# Designing a nanobody against a bacterial Rieske domain

A surface made largely of loops and short strands poses a mixed chemical problem. The site on this bacterial Rieske domain-containing protein combines nonpolar side chains, exposed backbone groups and several acidic residues. A nanobody has to cover the greasy parts while supplying partners for the polar groups it takes away from water.

Target sequence: MTEFVKAASVSELQPGSVKEVRINGRTLAICNVAGKCFALDNQCAHRGGPLGQGILDGENIECPWHGWRFDVKTGAVGKSANVKVVTYEVKIEGSDILVAI

Starting nanobody: QVQLQESGGGLVQAGGSLRLSCAASAASISDYTMGWYRQAPGKERAAAAAAYIDGRLRAADSVKGRFTISRDNAKNTVYLQMNSLKPEDTAVYYCAAFDPYSSGETYWGQGTQVTVSS

Folding the sequences together gives this model.
Amino acid sequence: MTEFVKAASVSELQPGSVKEVRINGRTLAICNVAGKCFALDNQCAHRGGPLGQGILDGENIECPWHGWRFDVKTGAVGKSANVKVVTYEVKIEGSDILVAI
Amino acid sequence: QVQLQESGGGLVQAGGSLRLSCAASAASISDYTMGWYRQAPGKERAAAAAAYIDGRLRAADSVKGRFTISRDNAKNTVYLQMNSLKPEDTAVYYCAAFDPYSSGETYWGQGTQVTVSS
Repeated sequence: MTEFVKAASVSELQPGSVKEVRINGRTLAICNVAGKCFALDNQCAHRGGPLGQGILDGENIECPWHGWRFDVKTGAVGKSANVKVVTYEVKIEGSDILVAI
Repeated sequence: QVQLQESGGGLVQAGGSLRLSCAASAASISDYTMGWYRQAPGKERAAAAAAYIDGRLRAADSVKGRFTISRDNAKNTVYLQMNSLKPEDTAVYYCAAFDPYSSGETYWGQGTQVTVSS
């Protein structure tokens, strides 16, 4: 039963920025990469650090604890790793950033 | 529990520079990943720079090449050198400490205002 839920307003999230959002008991990291938004689980796959408080570097979000880097499109750590975080489908409707959960 | 106090904010003209300081007490910053965050009017707080516990230094794309984080463990202080300032850098700047060995704990300073006039 997946449906799109408003996570944030576009005006809240500048290009090159990331924010933590709590939706229905989940915490997500919402990333704005040059005007395109991506959503990932907030919990870093390493030790649970908050990705939404991390550094966005191009198409990678970097955990603020140990600097693990996750591809915002796929949630993966590196190309060959089986370690990843869950990603969520995002769409923009008007000024709203919506996430399918 | 580490306590953080920022200083060095103020009013500066576009193109100018400022150096922010974050003095820590009650714990050593060598035990934390340290970061600088900023909150512009009407925006969410966003990361600007990080100094990881392993010594790596990072700046967000929006400030890369202009802002440099550094830490001085002996002085228990973290710095943010901000060069080539723009009006869009106007924000309250916060120092943060992340405990990478304990889940869920982030410690924040009170913030220092930086205003960049055109």

All structures and binding outcomes here are computed predictions, not measurements. Residues are numbered sequentially along each chain, without an antibody numbering scheme.

The nanobody's binding loops (CDRs) gather around the target's P64, W65 and H66, while its framework reaches toward target Q53 and K19. Each round edits the baseline, meaning the best design so far.

## Round 1: D99G

Binder D99, in CDR3, has no lasting contact with the target. Introducing D99G is predicted to leave binding intact, and the baseline stays.

Glycine makes no contact either. Binder Y52 loses its packing against target E62, and binder P100 draws away from target W65 and H66, apparently at little net cost.

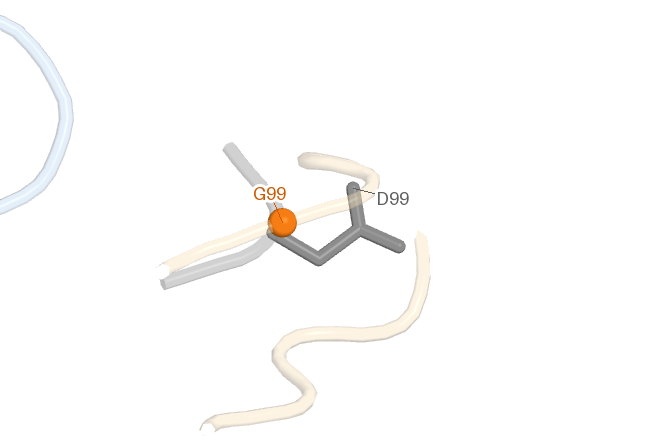
D99G, with no target residue near enough to draw; close-ups show the old side chain in gray, the new one in orange and target residues in blue. In every panel, a dashed line is a polar contact in that particular model; the text counts only contacts that most of the models share.

## Round 2: R56T

In CDR2, binder R56 hydrogen-bonds to the backbone of target H66. After R56T, the binder is expected to show about the same affinity as the baseline, which is kept.

The shorter threonine does not engage the target, and binder A50 slips off target I55. The arginine's bond seems worth little, perhaps because water competes for it.

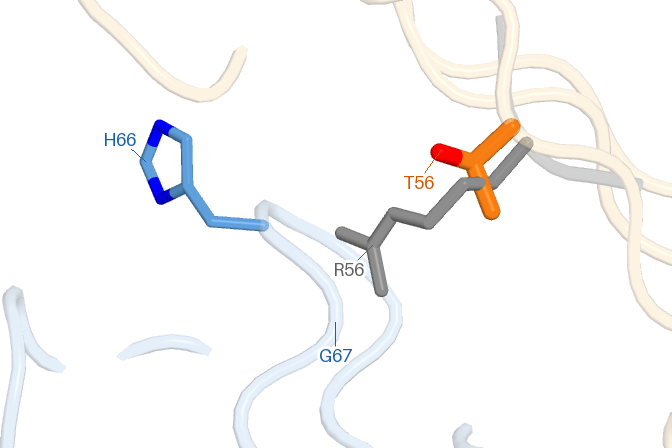
R56T beside target H66 and G67.

## Round 3: F98H

Binder F98, in CDR3, rests against target Q53, P64 and W65. For F98H, the predicted binding call is an improvement, and this variant becomes the baseline.

Histidine touches the same residues. New hydrogen bonds appear elsewhere, from binder T33 to the target P64 backbone and from binder T106 to target Q53. A smaller, more polar ring may preserve the packing while letting its neighbors settle closer.

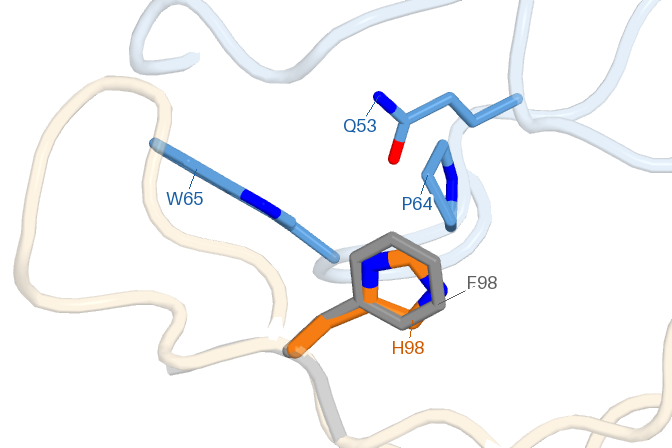
F98H with target Q53, P64 and W65.

## Round 4: R56Q

This edit offers a neutral amide in place of binder R56, which still bonds to the target H66 backbone. The variant is modelled to bind about as strongly as the baseline and is not adopted.

Glutamine can donate hydrogen bonds but finds no steady partner here. As with threonine, the lost bond appears dispensable.

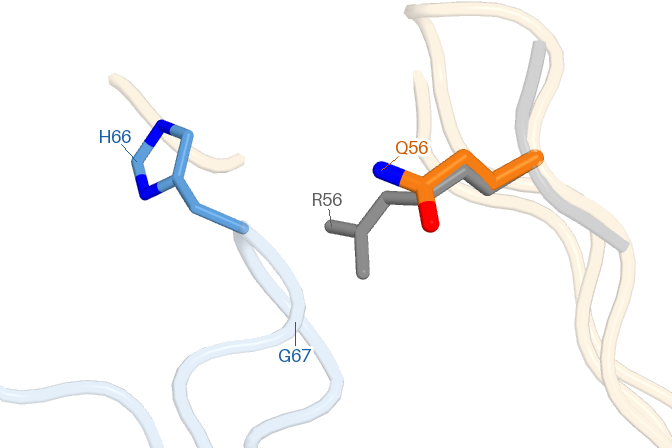
R56Q near target H66 and G67.

## Round 5: S102T

Binder S102, in CDR3, only grazes target W65. By the model's reckoning, the S102T variant is about as good a binder as the baseline, so nothing changes.

Threonine has no persistent contact. This position probably lies too far out for an added methyl group to matter.

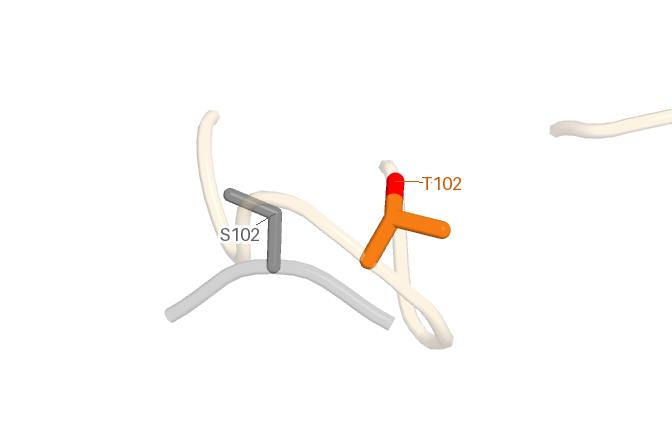
S102T, with no target residue within drawing range.

## Round 6: A50L

Binder A50, in CDR2, sets its methyl group against target I55. The predicted affinity of the A50L variant comes out ahead, and the new baseline carries both F98H and A50L.

Leucine keeps target I55 and also reaches target P64, although binder P100 loses touch with target H66. The larger side chain likely fills space between these nonpolar residues, burying surface that alanine cannot reach.

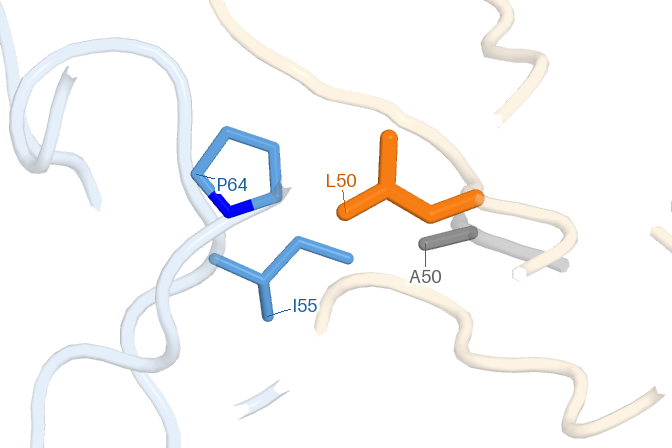
A50L with target I55 and P64.

## Round 7: P100V

Binder P100, in CDR3, now leans on target W65. Introducing P100V should, by prediction, leave binding much as it is, and proline stays.

Valine meets the same tryptophan. A similar amount of hydrocarbon seems to serve equally well without proline's backbone constraint.

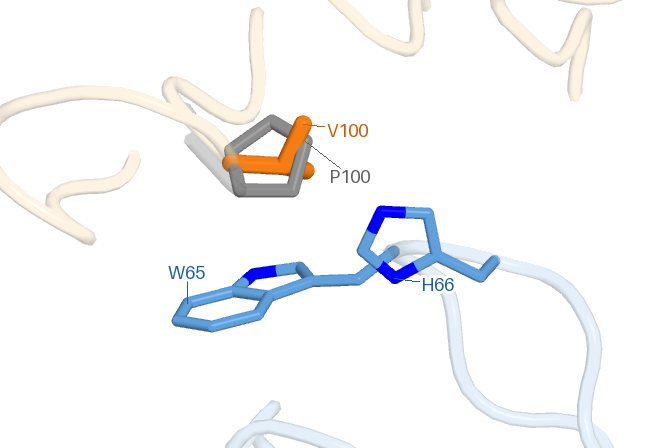
P100V alongside target W65 and H66.

## Round 8: Y52F

Binder Y52, in CDR2, lies against target E62, P64, W65, H66 and G67, and hydrogen-bonds to E62 and the C63 backbone. After Y52F, the binder shows a computed loss in affinity, so the baseline holds.

Phenylalanine preserves the packing but forms neither hydrogen bond. Since only the hydroxyl is removed, those bonds probably account for the difference.

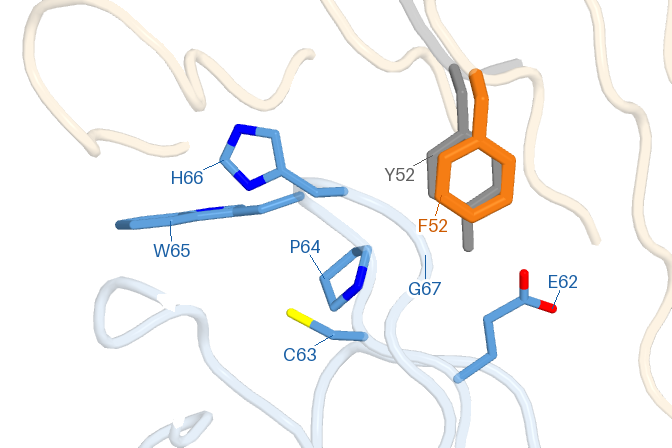
Y52F against target E62, C63, P64, W65, H66 and G67.

## Round 9: G104A

Binder G104, in CDR3, brushes target W65. The model calls binding essentially unchanged for G104A, and the edit is set aside.

Alanine likewise only skims the tryptophan, while binder P100 regains target H66. The methyl group seems to fit without burying anything useful.

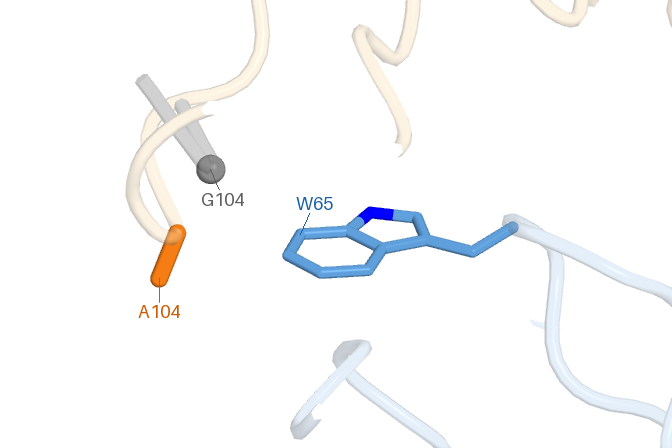
G104A near target W65.

## Round 10: Y52I

A branched aliphatic side chain replaces binder Y52, whose ring and hydroxyl engage the target from E62 to G67. This variant is predicted to bind far less strongly than the baseline, and tyrosine stays.

Isoleucine touches only target P64 and H66 and makes no hydrogen bonds. Binder P100 picks up target H66, but that hardly compensates. Hydrophobicity alone seems insufficient without the ring's reach and flat shape.

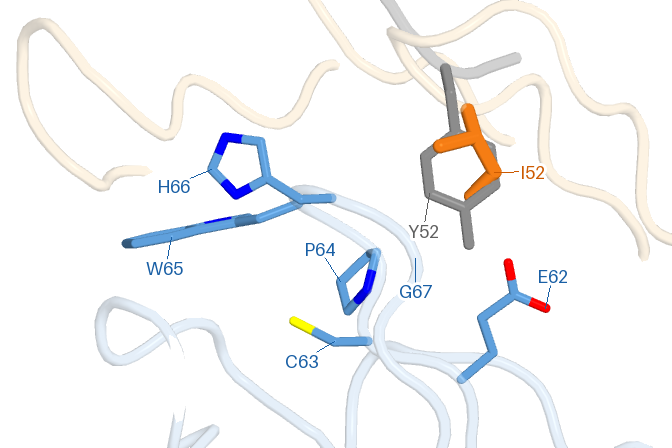
Y52I with the target stretch from E62 to G67.

## Round 11: T33S

Binder T33, in CDR1, hydrogen-bonds to the backbones of target P64 and W65 and also presses against P64. By the model's reckoning, the T33S variant is a stronger binder, so this edit joins F98H and A50L in the baseline.

Serine keeps only the bond to the target P64 backbone, and binder P100 recovers its contact with target H66. Removing the methyl group may ease crowding, but the contacts do not clearly explain the gain.

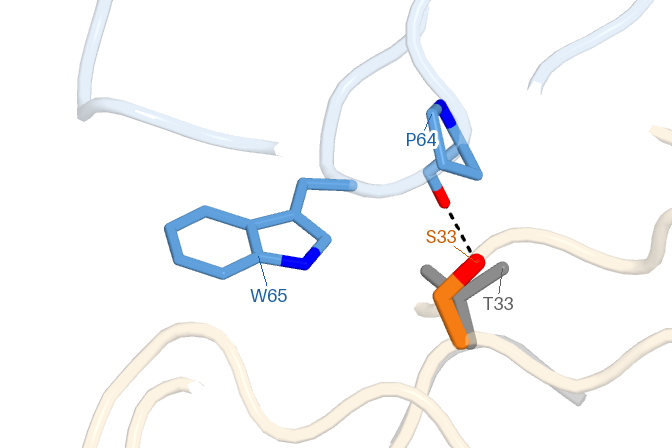
T33S beside target P64 and W65.

## Round 12: Y52R

This edit puts a positive charge at binder Y52, which bonds to target E62 and C63 and covers the adjoining loop. The variant's computed affinity comes out behind, and the baseline is retained.

Arginine forms a salt bridge with target E62 and lies along H66 and G67, but gives up C63, P64 and W65. Binder S33 gains a bond to the target W65 backbone, while binder R56 loses its bond to target H66. Charge pairing appears to replace only part of what tyrosine provides.

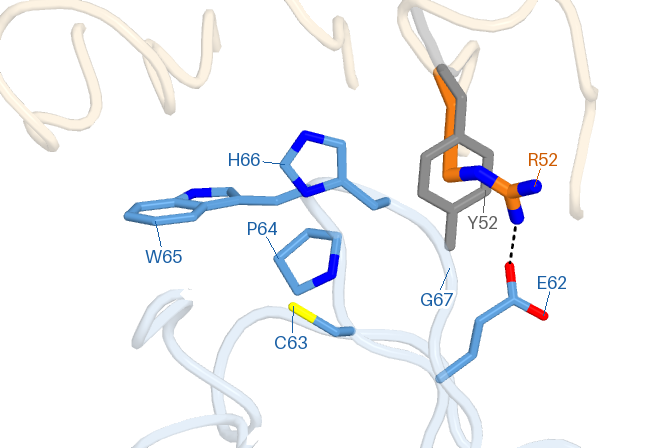
Y52R facing target E62 and the residues from C63 to G67.

## Round 13: P100F

Binder P100 now touches both target W65 and H66. Introducing P100F is expected to leave binding about level, so the baseline stands.

Phenylalanine meets the same residues, and binder S33 gains contact with target W65. However, binder Y101 loses the hydrogen bond and packing it has with target H66 in the baseline. These changes may roughly cancel.

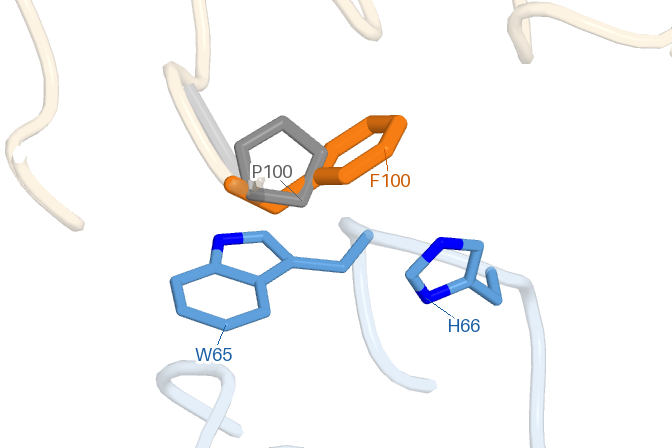
P100F with target W65 and H66.

## Round 14: Y52H

A smaller polar ring takes the place of binder Y52, which spans target E62 through G67. After Y52H, the binder shows a large predicted loss in affinity, and the edit is dropped.

Histidine hydrogen-bonds to target E62 and the P64 backbone and lies against E62, P64 and G67, but misses C63, W65 and H66. Binder S33 adds a bond and packing with target W65, and binder I53 meets target H66. A bond to target E62 is apparently not enough when the side chain covers less of the loop.

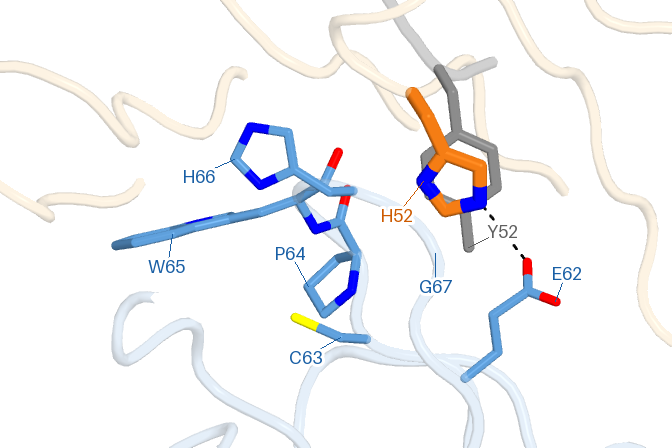
Y52H among target E62, C63, P64, W65, H66 and G67.

## Round 15: Y52A

This edit trims binder Y52 to a methyl group, removing the ring and hydroxyl that meet target E62 through G67. The computed call for Y52A is greatly weakened binding, so the baseline remains.

Alanine scarcely reaches target P64 and W65. Binder S33 engages target W65 and binder L50 reaches target G54, but binder E44 loses its backbone bond and packing with target E12, and binder R56 releases target H66. The vacancy probably shifts how the whole nanobody sits.

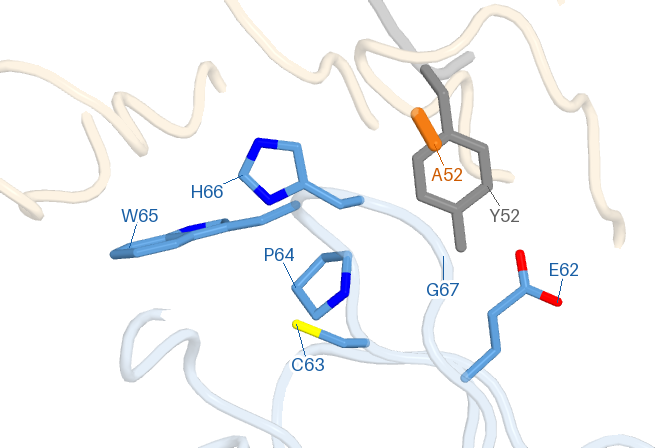
Y52A opposite the target segment from E62 to G67.

## Round 16: R56A

Binder R56, still bonded to the target H66 backbone, is shortened to alanine. The variant is predicted to bind about as strongly as the baseline, which keeps its arginine.

Alanine makes no sustained contact. Together with threonine and glutamine, it suggests that neither length nor charge matters much here.

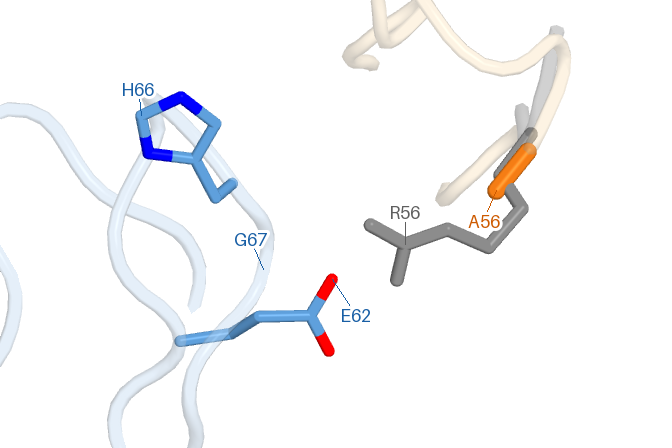
R56A near target E62, H66 and G67.

## Round 17: S102Y

Binder S102 has no steady target contact in the present baseline. The model rates the S102Y variant an equally good binder, or nearly so, and serine stays.

Even tyrosine finds no lasting partner, which suggests that this side chain faces solvent.

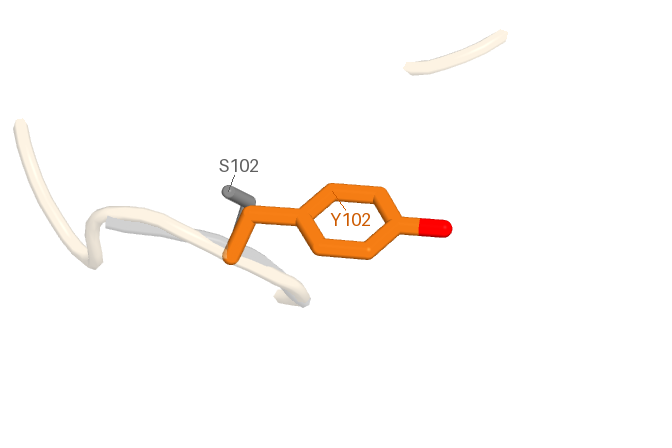
S102Y, with no target residue close enough to show.

## Round 18: T106S

Binder T106, in CDR3, hydrogen-bonds to target Q53. The modelled affinity of the T106S variant comes out far behind, and the baseline is unchanged.

Serine retains a hydroxyl yet makes only glancing contact with target Q53. Binder Y101 also loses its bond to target H66, while binder R56 gains a salt bridge with target E62. Threonine's branch may orient its hydroxyl and steady CDR3. Here the same substitution that helps at binder position 33 is costly, so chemical similarity is an unreliable guide without the local geometry.

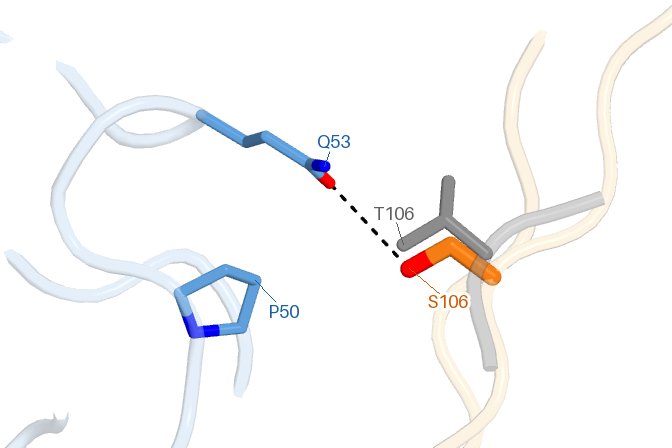
T106S beside target P50 and Q53.

## The best design

The best design combines T33S, A50L and F98H. It is predicted to bind far better than the starting nanobody, and its interface is modelled with confidence.

Final sequence: QVQLQESGGGLVQAGGSLRLSCAASAASISDYSMGWYRQAPGKERAAAALAYIDGRLRAADSVKGRFTISRDNAKNTVYLQMNSLKPEDTAVYYCAAHDPYSSGETYWGQGTQVTVSS

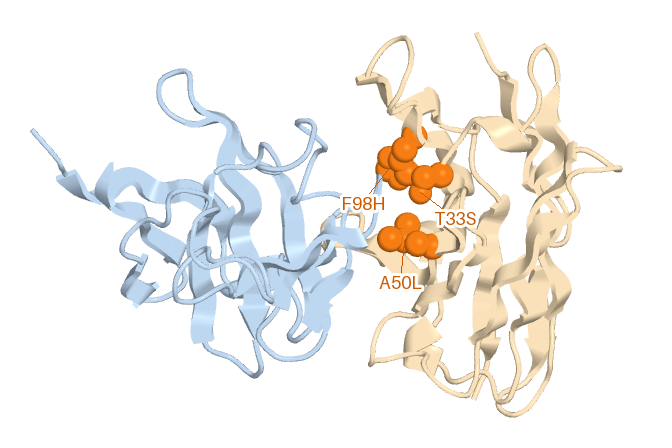
The final complex, with the target in pale blue, the binder in pale orange and side chains that differ from the start as orange spheres.

## What this target wants from a binder

The predictions favor close coverage of the target from E62 to G67, above all by tyrosine at binder position 52. Its ring spans the loop while its hydroxyl bonds to target E62 and C63. Phenylalanine and arginine, which still reach target E62, H66 and G67, lose less than isoleucine, histidine or alanine, but every replacement tried is unfavorable.

Around that tyrosine, the predictions favor leucine at binder position 50 to bridge target I55 and P64, a small serine hydroxyl at 33 for the target P64 backbone, and histidine at 98 against target Q53, P64 and W65. They also favor keeping threonine at binder position 106 for target Q53 and avoiding serine there.

Binder positions 56, 99, 100, 102 and 104 tolerate the edits tried, and added bulk at the last three brings no predicted gain. Other modelled contacts remain untested by any edit, including binder Y37 with target Q53, binder Y101 with target H66, and the salt bridges from binder E44 to target K19 and binder R58 to target D57 and E62.